Researcher: The target is an HNH domain-containing protein from Pseudomonadota: MPTAIQRHRHQAFQTQSQRCFYCGAPMWETDPSKFAAHFRLSIAEAGHFRCTAEHLVARKDGGKNIGANISAACLFCNRTRHRAANALPSEQFQKKVRQRLKQGKWHPPHILLALHMGISNRPSEE

The starting nanobody is: QVQLQESGGGLVQPGGSLRLSCAASGSLSEYIAMGWYRQAPGKQRELVAAILISGITFYADSVKGRFTISRDNAKNTVYLQMNSLKPEDTAVYYCTAPRLFSFVSYWGQGTQVTVSS

A model of the two together, with the target as the first chain:
Amino acid sequence: MPTAIQRHRHQAFQTQSQRCFYCGAPMWETDPSKFAAHFRLSIAEAGHFRCTAEHLVARKDGGKNIGANISAACLFCNRTRHRAANALPSEQFQKKVRQRLKQGKWHPPHILLALHMGISNRPSEE
Amino acid sequence: QVQLQESGGGLVQPGGSLRLSCAASGSLSEYIAMGWYRQAPGKQRELVAAILISGITFYADSVKGRFTISRDNAKNTVYLQMNSLKPEDTAVYYCTAPRLFSFVSYWGQGTQVTVSS
Repeated sequence: MPTAIQRHRHQAFQTQSQRCFYCGAPMWETDPSKFAAHFRLSIAEAGHFRCTAEHLVARKDGGKNIGANISAACLFCNRTRHRAANALPSEQFQKKVRQRLKQGKWHPPHILLALHMGISNRPSEE
Repeated sequence: QVQLQESGGGLVQPGGSLRLSCAASGSLSEYIAMGWYRQAPGKQRELVAAILISGITFYADSVKGRFTISRDNAKNTVYLQMNSLKPEDTAVYYCTAPRLFSFVSYWGQGTQVTVSS
């Protein structure tokens, strides 16, 4: 039986068209194999894009387990936000992710091409 | 709505050159990538070239050394310079531009490139 948080995550996932709140990458909920095959990624690479529940306002700051406070975020972005001693507020973290993507310092280029352009093999870098 | 306008297609002899353009509505900084696909009759659509928001470029093996992708942020336009064209380059060429935080895929209508005597 799904928990309330699992239901809210799934609702956010659908509302967000199955894309990460922070980096905009496609995500998967239950089956990495189909995701990996579709995007021609390894299972390990696909693992970074597992859909997770993300509290926009952290519970320590009064955030509640309600749909309005839960977004869907990929495992990589969720883990990275919460590795810092003081996790950035969600809006500031989103700006950081966007800046890092622009610099080519978030996801590897071949993964970005696979997820967003459907590339089936690793192209030459210029 | 995001609009992508391709231009520059046409009929050209083998060995000739064409430059395709894709003008995007809005700022190019809103797109995680831009790229060109092509589809020949009876074939699957294939990626030809892409440029990431970071500036990193990618090319299909069949076009390396002959095609160059570039962008002009001031004009919100991406270009595909196609040199040393061969009959097998004949296809409809499509521009696509997935956006950062996009929930919708955007594609142009395509421009025909025909390489023939």

Modeller: Every structure and binding outcome here is predicted, and none is measured.

Researcher: The first trial mutates the nanobody with A33Q/G35N/S54N. Ala33 rests against target Met117, which Gly35 grazes, and Ser54 skims target residues 101–104. What happens?

Modeller: The calculation strongly disfavors it. No reliable pose emerges, so crowding around target Met117 is only a possible cause. The starting design remains the template, the best so far, on which each trial builds.

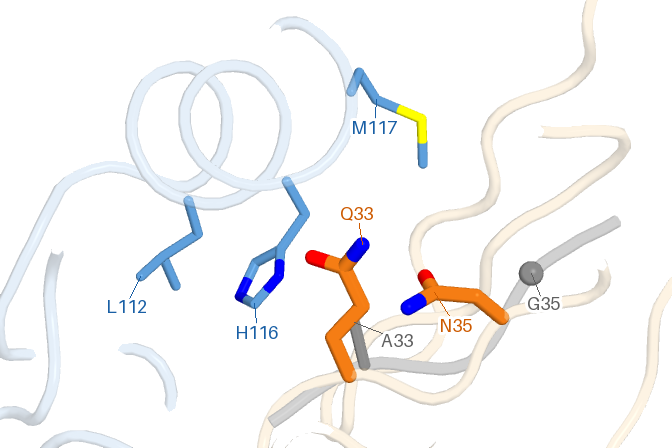
A33Q/G35N near target Leu112, His116 and Met117, with old side chains gray, new ones orange and target residues blue. The close-ups each come from a single predicted structure, whose polar contacts are dashed; the text follows the consensus of the predictions, so the two can differ.

Researcher: What about G35F/I53L/L100N? Those positions meet target Met117, Lys102 and Arg98, respectively.

Modeller: That set is heavily disfavored. Phe35 reaches target His116 and Leu53 keeps its partner, but Asn100 only brushes the surface. The pose shifts, and binder Ala33 and Tyr37 lose target Met117, perhaps displaced by the added ring.

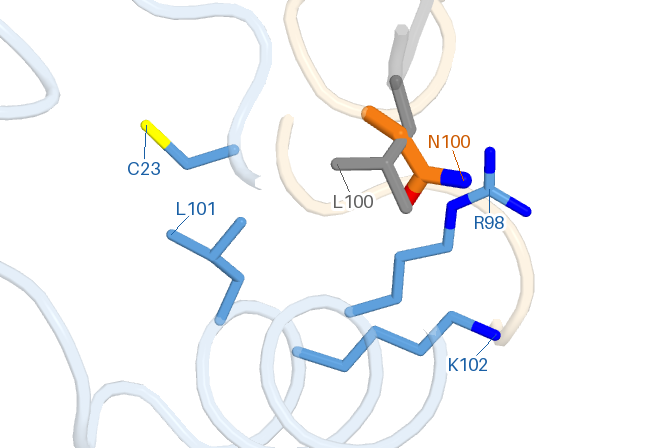
L100N beside target Cys23, Arg98, Leu101 and Lys102.

Researcher: And A50I/Y59H/T96I? Ala50 grazes target Leu113 and Met117, Tyr59 has no steady partner, and Thr96 touches Met117.

Modeller: It is disfavored by a wide margin. Ile50 meets target Leu113, but Ile96 disengages, and binder Tyr37 loses its hydrogen bond to the target's Met117 backbone. Extra bulk may force the accompanying shift in pose.

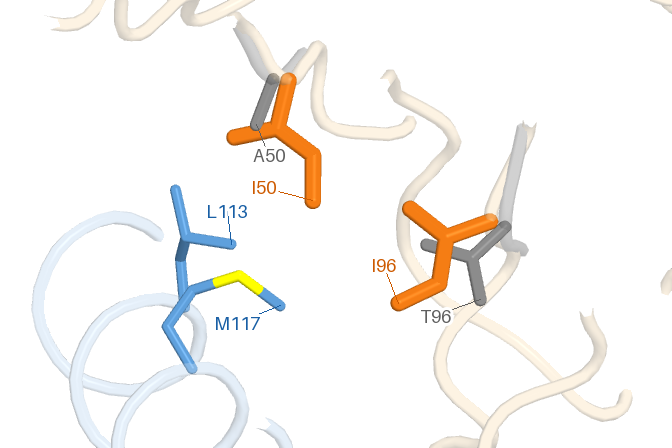
A50I/T96I near target Leu113 and Met117, with the old binder overlaid on the new pose.

Researcher: In F58Y/S102T/F103Y, Phe58 starts against target Pro109 and Leu113, Ser102's backbone hydrogen-bonds to target Arg19, and Phe103 touches target Ser17 and Arg19. How does it fare?

Modeller: It is favored by the calculation and becomes the template. Tyr58 lies against target Leu113 and Ile119, while Tyr103 retains target Arg19 and Thr102 merely grazes it. Both rings survive with added hydroxyls, which may suit partly exposed sites, but the contacts don't explain the gain.

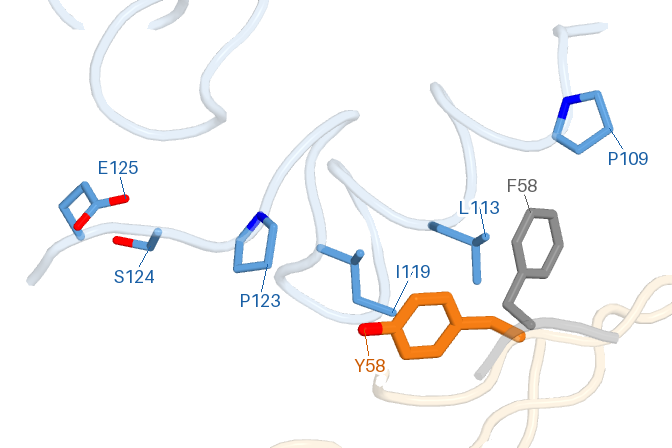
F58Y with target Pro109, Leu113 and Ile119.

Researcher: Next is M34W/Y58M/F101D. Met34 skims target Met117, Tyr58 meets target Leu113 and Ile119, and Phe101 lies against target Tyr22 and Arg98.

Modeller: The calculation disfavors this one. Trp34 adds no contact, Met58 keeps only Leu113, and Asp101 hardly reaches Arg98 as the pose shifts. An opposite charge seems a poor substitute for the ring's broad surface.

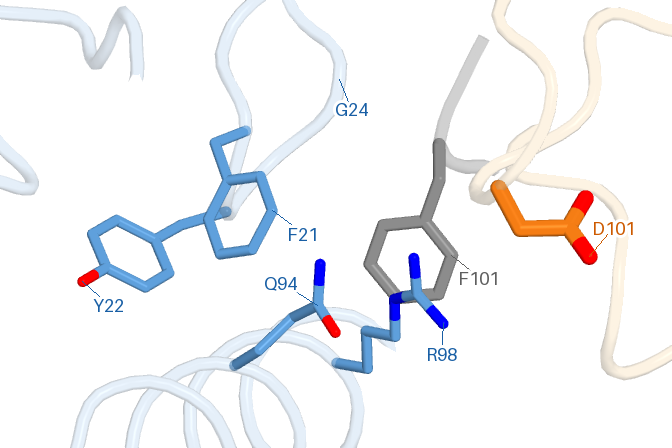
F101D near target Tyr22, Gly24 and Arg98.

Researcher: What of I32L/Y58R/F101V? It replaces the same two rings, plus Ile32, which touches target Leu101 and His116.

Modeller: It is strongly disfavored. In a shifted pose, Leu32 loses target Leu101 and Val101 loses target Tyr22. Arg58 sits near target Arg40, where the positive charges probably repel.

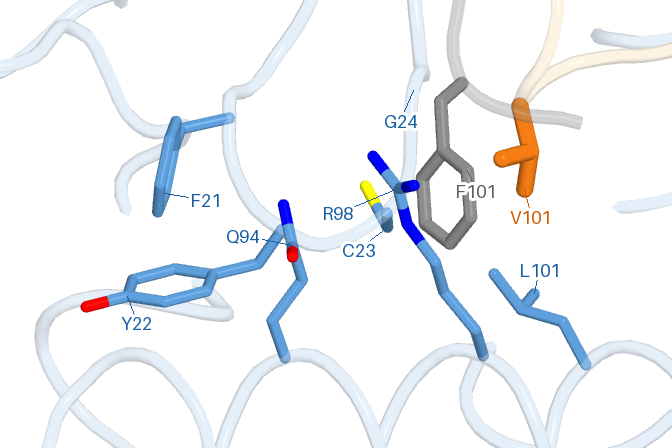
F101V beside target Tyr22, Arg98 and Leu101.

Researcher: Consider S29D/P98L/L100K. Ser29 grazes target Lys102, Pro98 rests on target His116 and Met117, and Leu100 lightly touches a patch including target Arg98 and Leu101.

Modeller: The calculation sharply disfavors it. Asp29 finds no partner, Leu98 keeps only His116, and Lys100 lies against target Lys102. The pose moves and binder Ala33 leaves Met117, possibly because leucine is too bulky at position 98.

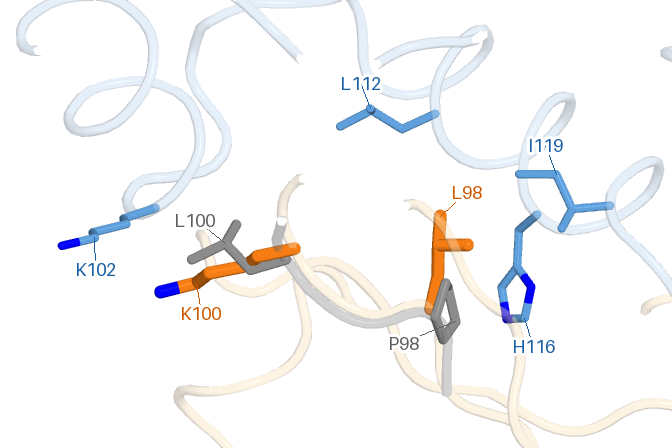
P98L/L100K near target Lys102 and His116, with the old binder overlaid on the new pose.

Researcher: How about I32S/I53L/Y103D? Ile32 contacts target Leu101 and His116, Ile53 target Lys102, and Tyr103 target Arg19.

Modeller: This combination is heavily disfavored and yields no dependable pose. Lost nonpolar surface is a plausible cause, though there are no contacts to confirm it.

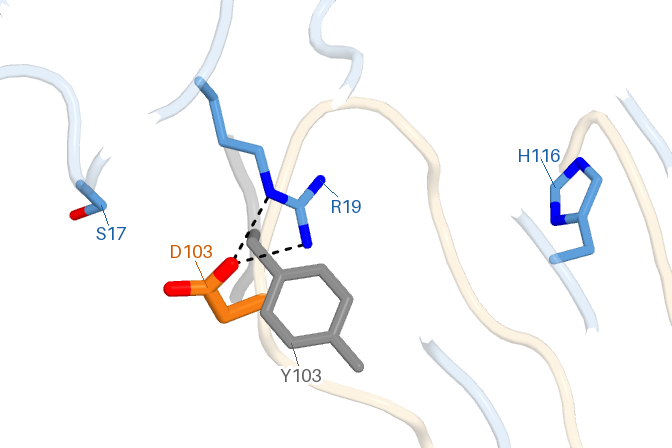
Y103D with target Ser17, Arg19 and His116.

Researcher: And I32T/L52E/F101L? Leu52 covers target Pro109, Leu112 and Leu113, while Ile32 and Phe101 sit as before.

Modeller: It is disfavored, and the nanobody docks differently. Thr32 hydrogen-bonds to the target's Leu101 backbone, binder Leu101 keeps only target Arg98, and Glu52 leaves Leu112 and Leu113. That nonpolar patch probably suits a carboxylate poorly.

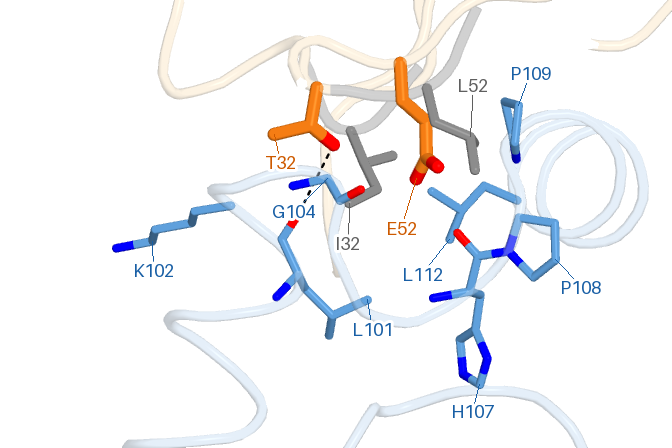
I32T/L52E near target Leu101, Pro109 and Leu112, with the old binder overlaid on the new pose.

Researcher: Take I32A/P98S/S105K. Ile32 touches target Leu101 and His116, Pro98 touches target His116 and Met117, and Ser105 has no steady partner.

Modeller: The calculation strongly favors it, making it the template. Target His116 now touches Ala32, hydrogen-bonds with Ser98, and bonds through its backbone to Lys105. The pose shifts, bringing binder Thr96 onto target Met117 and binder Leu100 onto target Leu101 and Lys102. Smaller side chains and new polar partners may seat the histidine better, but no mutation can take sole credit.

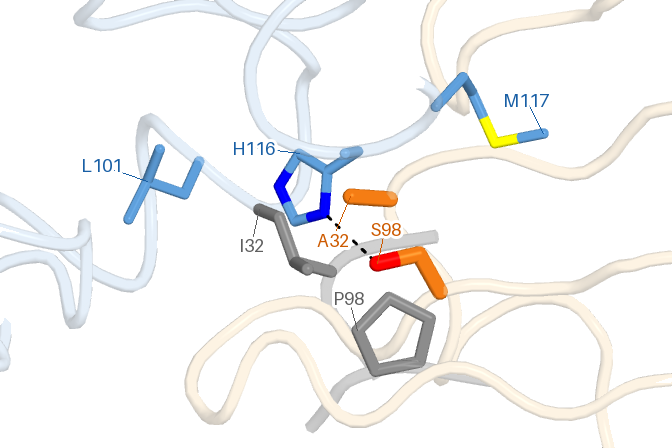
I32A/P98S beside target Leu101, His116 and Met117.

Researcher: What does M34I/Y58L/Y103H do? Met34 grazes target Met117 and Tyr58 touches target Leu113. Tyr103 now spans target Arg19, Gly24, Ala25, Pro26, Leu115 and His116, hydrogen-bonding to the last.

Modeller: It is disfavored by the calculation. Ile34 and Leu58 keep those contacts, and His103 keeps the hydrogen bond but loses Gly24 and Pro26. The smaller ring may fill the site less well.

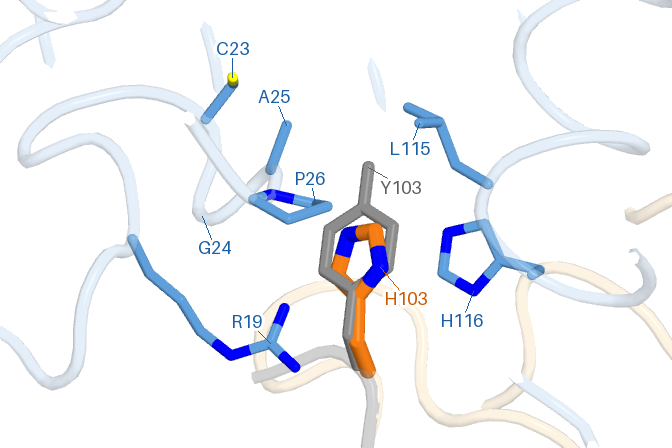
Y103H among target Arg19, Gly24, Pro26 and His116.

Researcher: Then A32G/A33R/Y106F? Ala32 touches target His116, Ala33 target Met117, and Tyr106 nothing consistently.

Modeller: That trial is strongly disfavored. Arg33 hydrogen-bonds to the His116 backbone, but Gly32 scarcely reaches that histidine and binder Tyr103 loses its bond to it. Accommodating arginine may disturb a close fit.

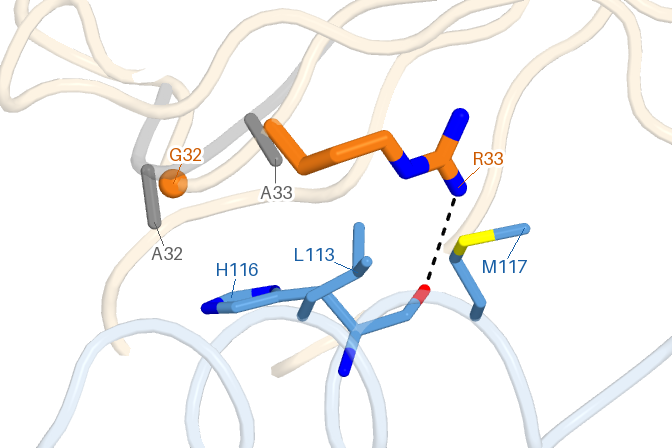
A32G/A33R near target Leu113, His116 and Met117.

Researcher: With A33V/S54G/F101K, Ala33 starts on target Met117, Ser54 skims target Gln103 and Gly104, and Phe101 covers target Arg98, Leu101 and Lys102.

Modeller: The calculation disfavors the change. Val33 adds target His116, but binder Leu47 and Ala50 lose Met117. Lys101 only brushes target Gly24, perhaps repelled by the basic patch the ring occupies in the template.

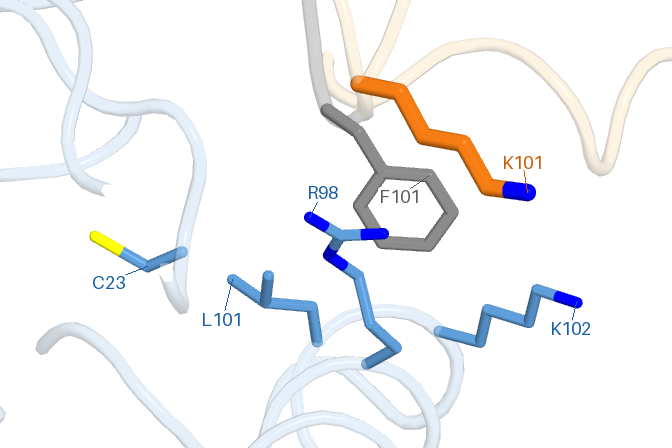
F101K with target Arg98, Leu101 and Lys102.

Researcher: What about L28I/S98M/Y103F? Leu28 has no steady contact, while Ser98 and Tyr103 both hydrogen-bond to target His116.

Modeller: It is disfavored by a large margin. Both bonds disappear with the hydroxyls, and the pose shifts. Met98 and Phe103 find nonpolar contacts, including target Leu115, and binder Thr96 bonds to His116, but these apparently fail to compensate.

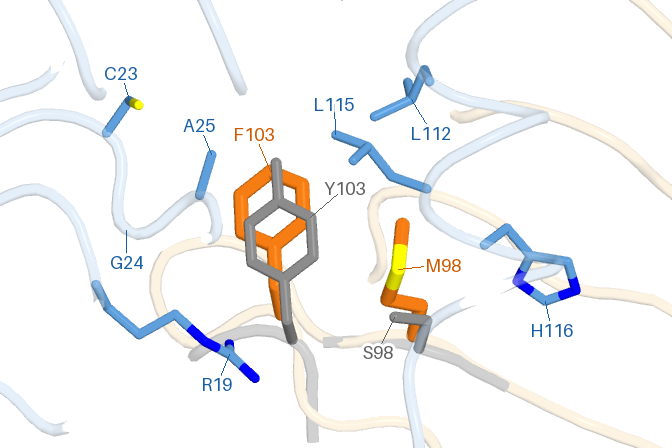
S98M/Y103F near target Arg19, Leu115 and His116.

Researcher: And A33G/A50P/S98T? Both alanines touch target Met117, and Ser98 bonds to target His116.

Modeller: The calculation heavily disfavors it. Thr98 preserves the bond, but Gly33, Pro50 and binder Thr96 all lose their hold on Met117. Loosened packing around that methionine is the likely cost, and proline may also strain the binder's strand.

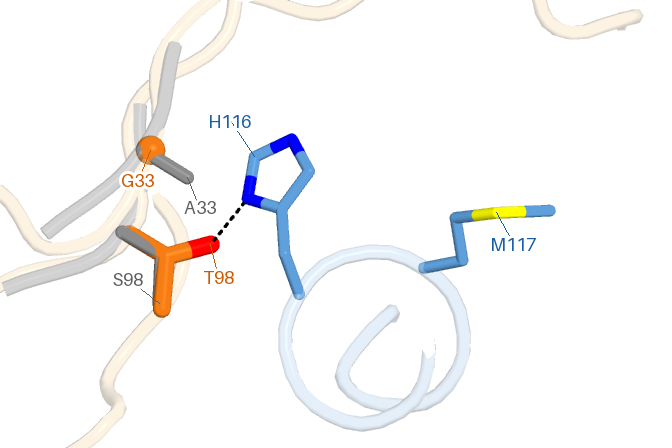
A33G/S98T beside target His116 and Met117.

Researcher: How does L52R/L100Q/F101L fare? Leu52 meets target Pro109 and Leu112. Leu100 and Phe101 share target Leu101 and Lys102, with the ring also reaching target Arg98.

Modeller: It is sharply disfavored, with no trustworthy pose. Putting polar groups at two nonpolar contacts may be responsible.

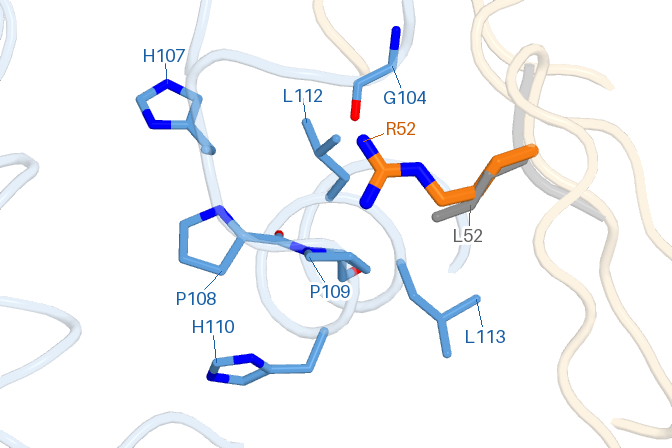
L52R near target Pro109, Leu112 and Leu113, with the variant overlaid on the template's pose.

Researcher: Consider I53T/Y58V/Y103D. Ile53 touches target Lys102, Tyr58 target Leu113, and Tyr103 the broad site between target Arg19 and His116.

Modeller: This is strongly disfavored by the calculation. Thr53 and Val58 keep their partners. Asp103 forms a salt bridge with Arg19 but gives up the rest of the site, suggesting that the charge pair cannot replace tyrosine's packing and hydrogen bond.

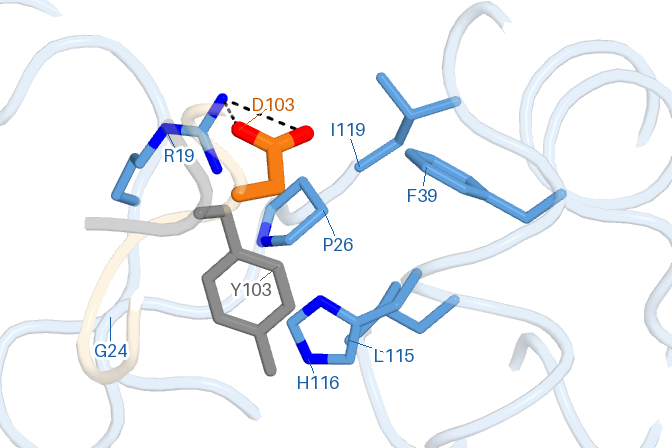
Y103D among target Arg19, Pro26, Leu115 and His116.

Researcher: Which design is best overall?

Modeller: The template carrying I32A/F58Y/P98S/S102T/F103Y/S105K, which is strongly favored over the start and has a confidently predicted interface: QVQLQESGGGLVQPGGSLRLSCAASGSLSEYAAMGWYRQAPGKQRELVAAILISGITYYADSVKGRFTISRDNAKNTVYLQMNSLKPEDTAVYYCTASRLFTYVKYWGQGTQVTVSS

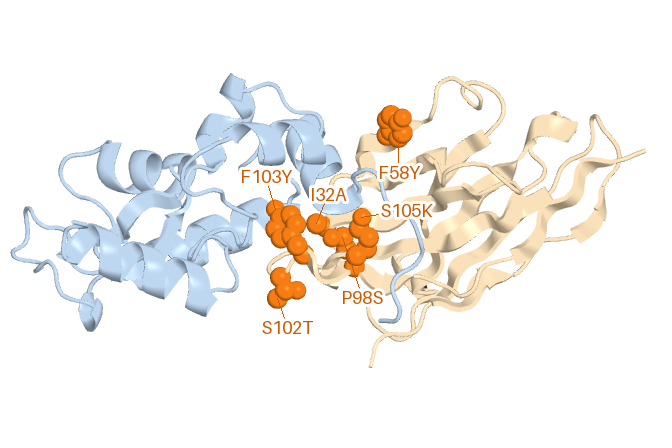
The final complex, with the target pale blue, the binder pale orange and side chains that differ from the start as orange spheres.

Researcher: So what does this target want from a binder?

Modeller: The predictions favor a close fit around target His116 and Met117. The histidine takes hydrogen bonds from binder Ser98, Tyr103 and, at its backbone, Lys105, with small Ala32 alongside. The methionine nestles among binder Ala33, Leu47, Ala50 and Thr96, while Tyr37 bonds to its backbone.

Around that center, they favor nonpolar or aromatic side chains: Leu52 on target Pro109 and Leu112, Tyr58 on target Leu113, Leu100 and Phe101 on the target helix bearing Leu101 and Lys102, and Tyr103 reaching across to target Arg19.

They disfavor designs with bulk at binder positions 33, 35, 50 or 98, glycine at 32 or 33, or charge at 52, 58, 100, 101 or 103. Because the mutations come in groups, each preference remains an inference.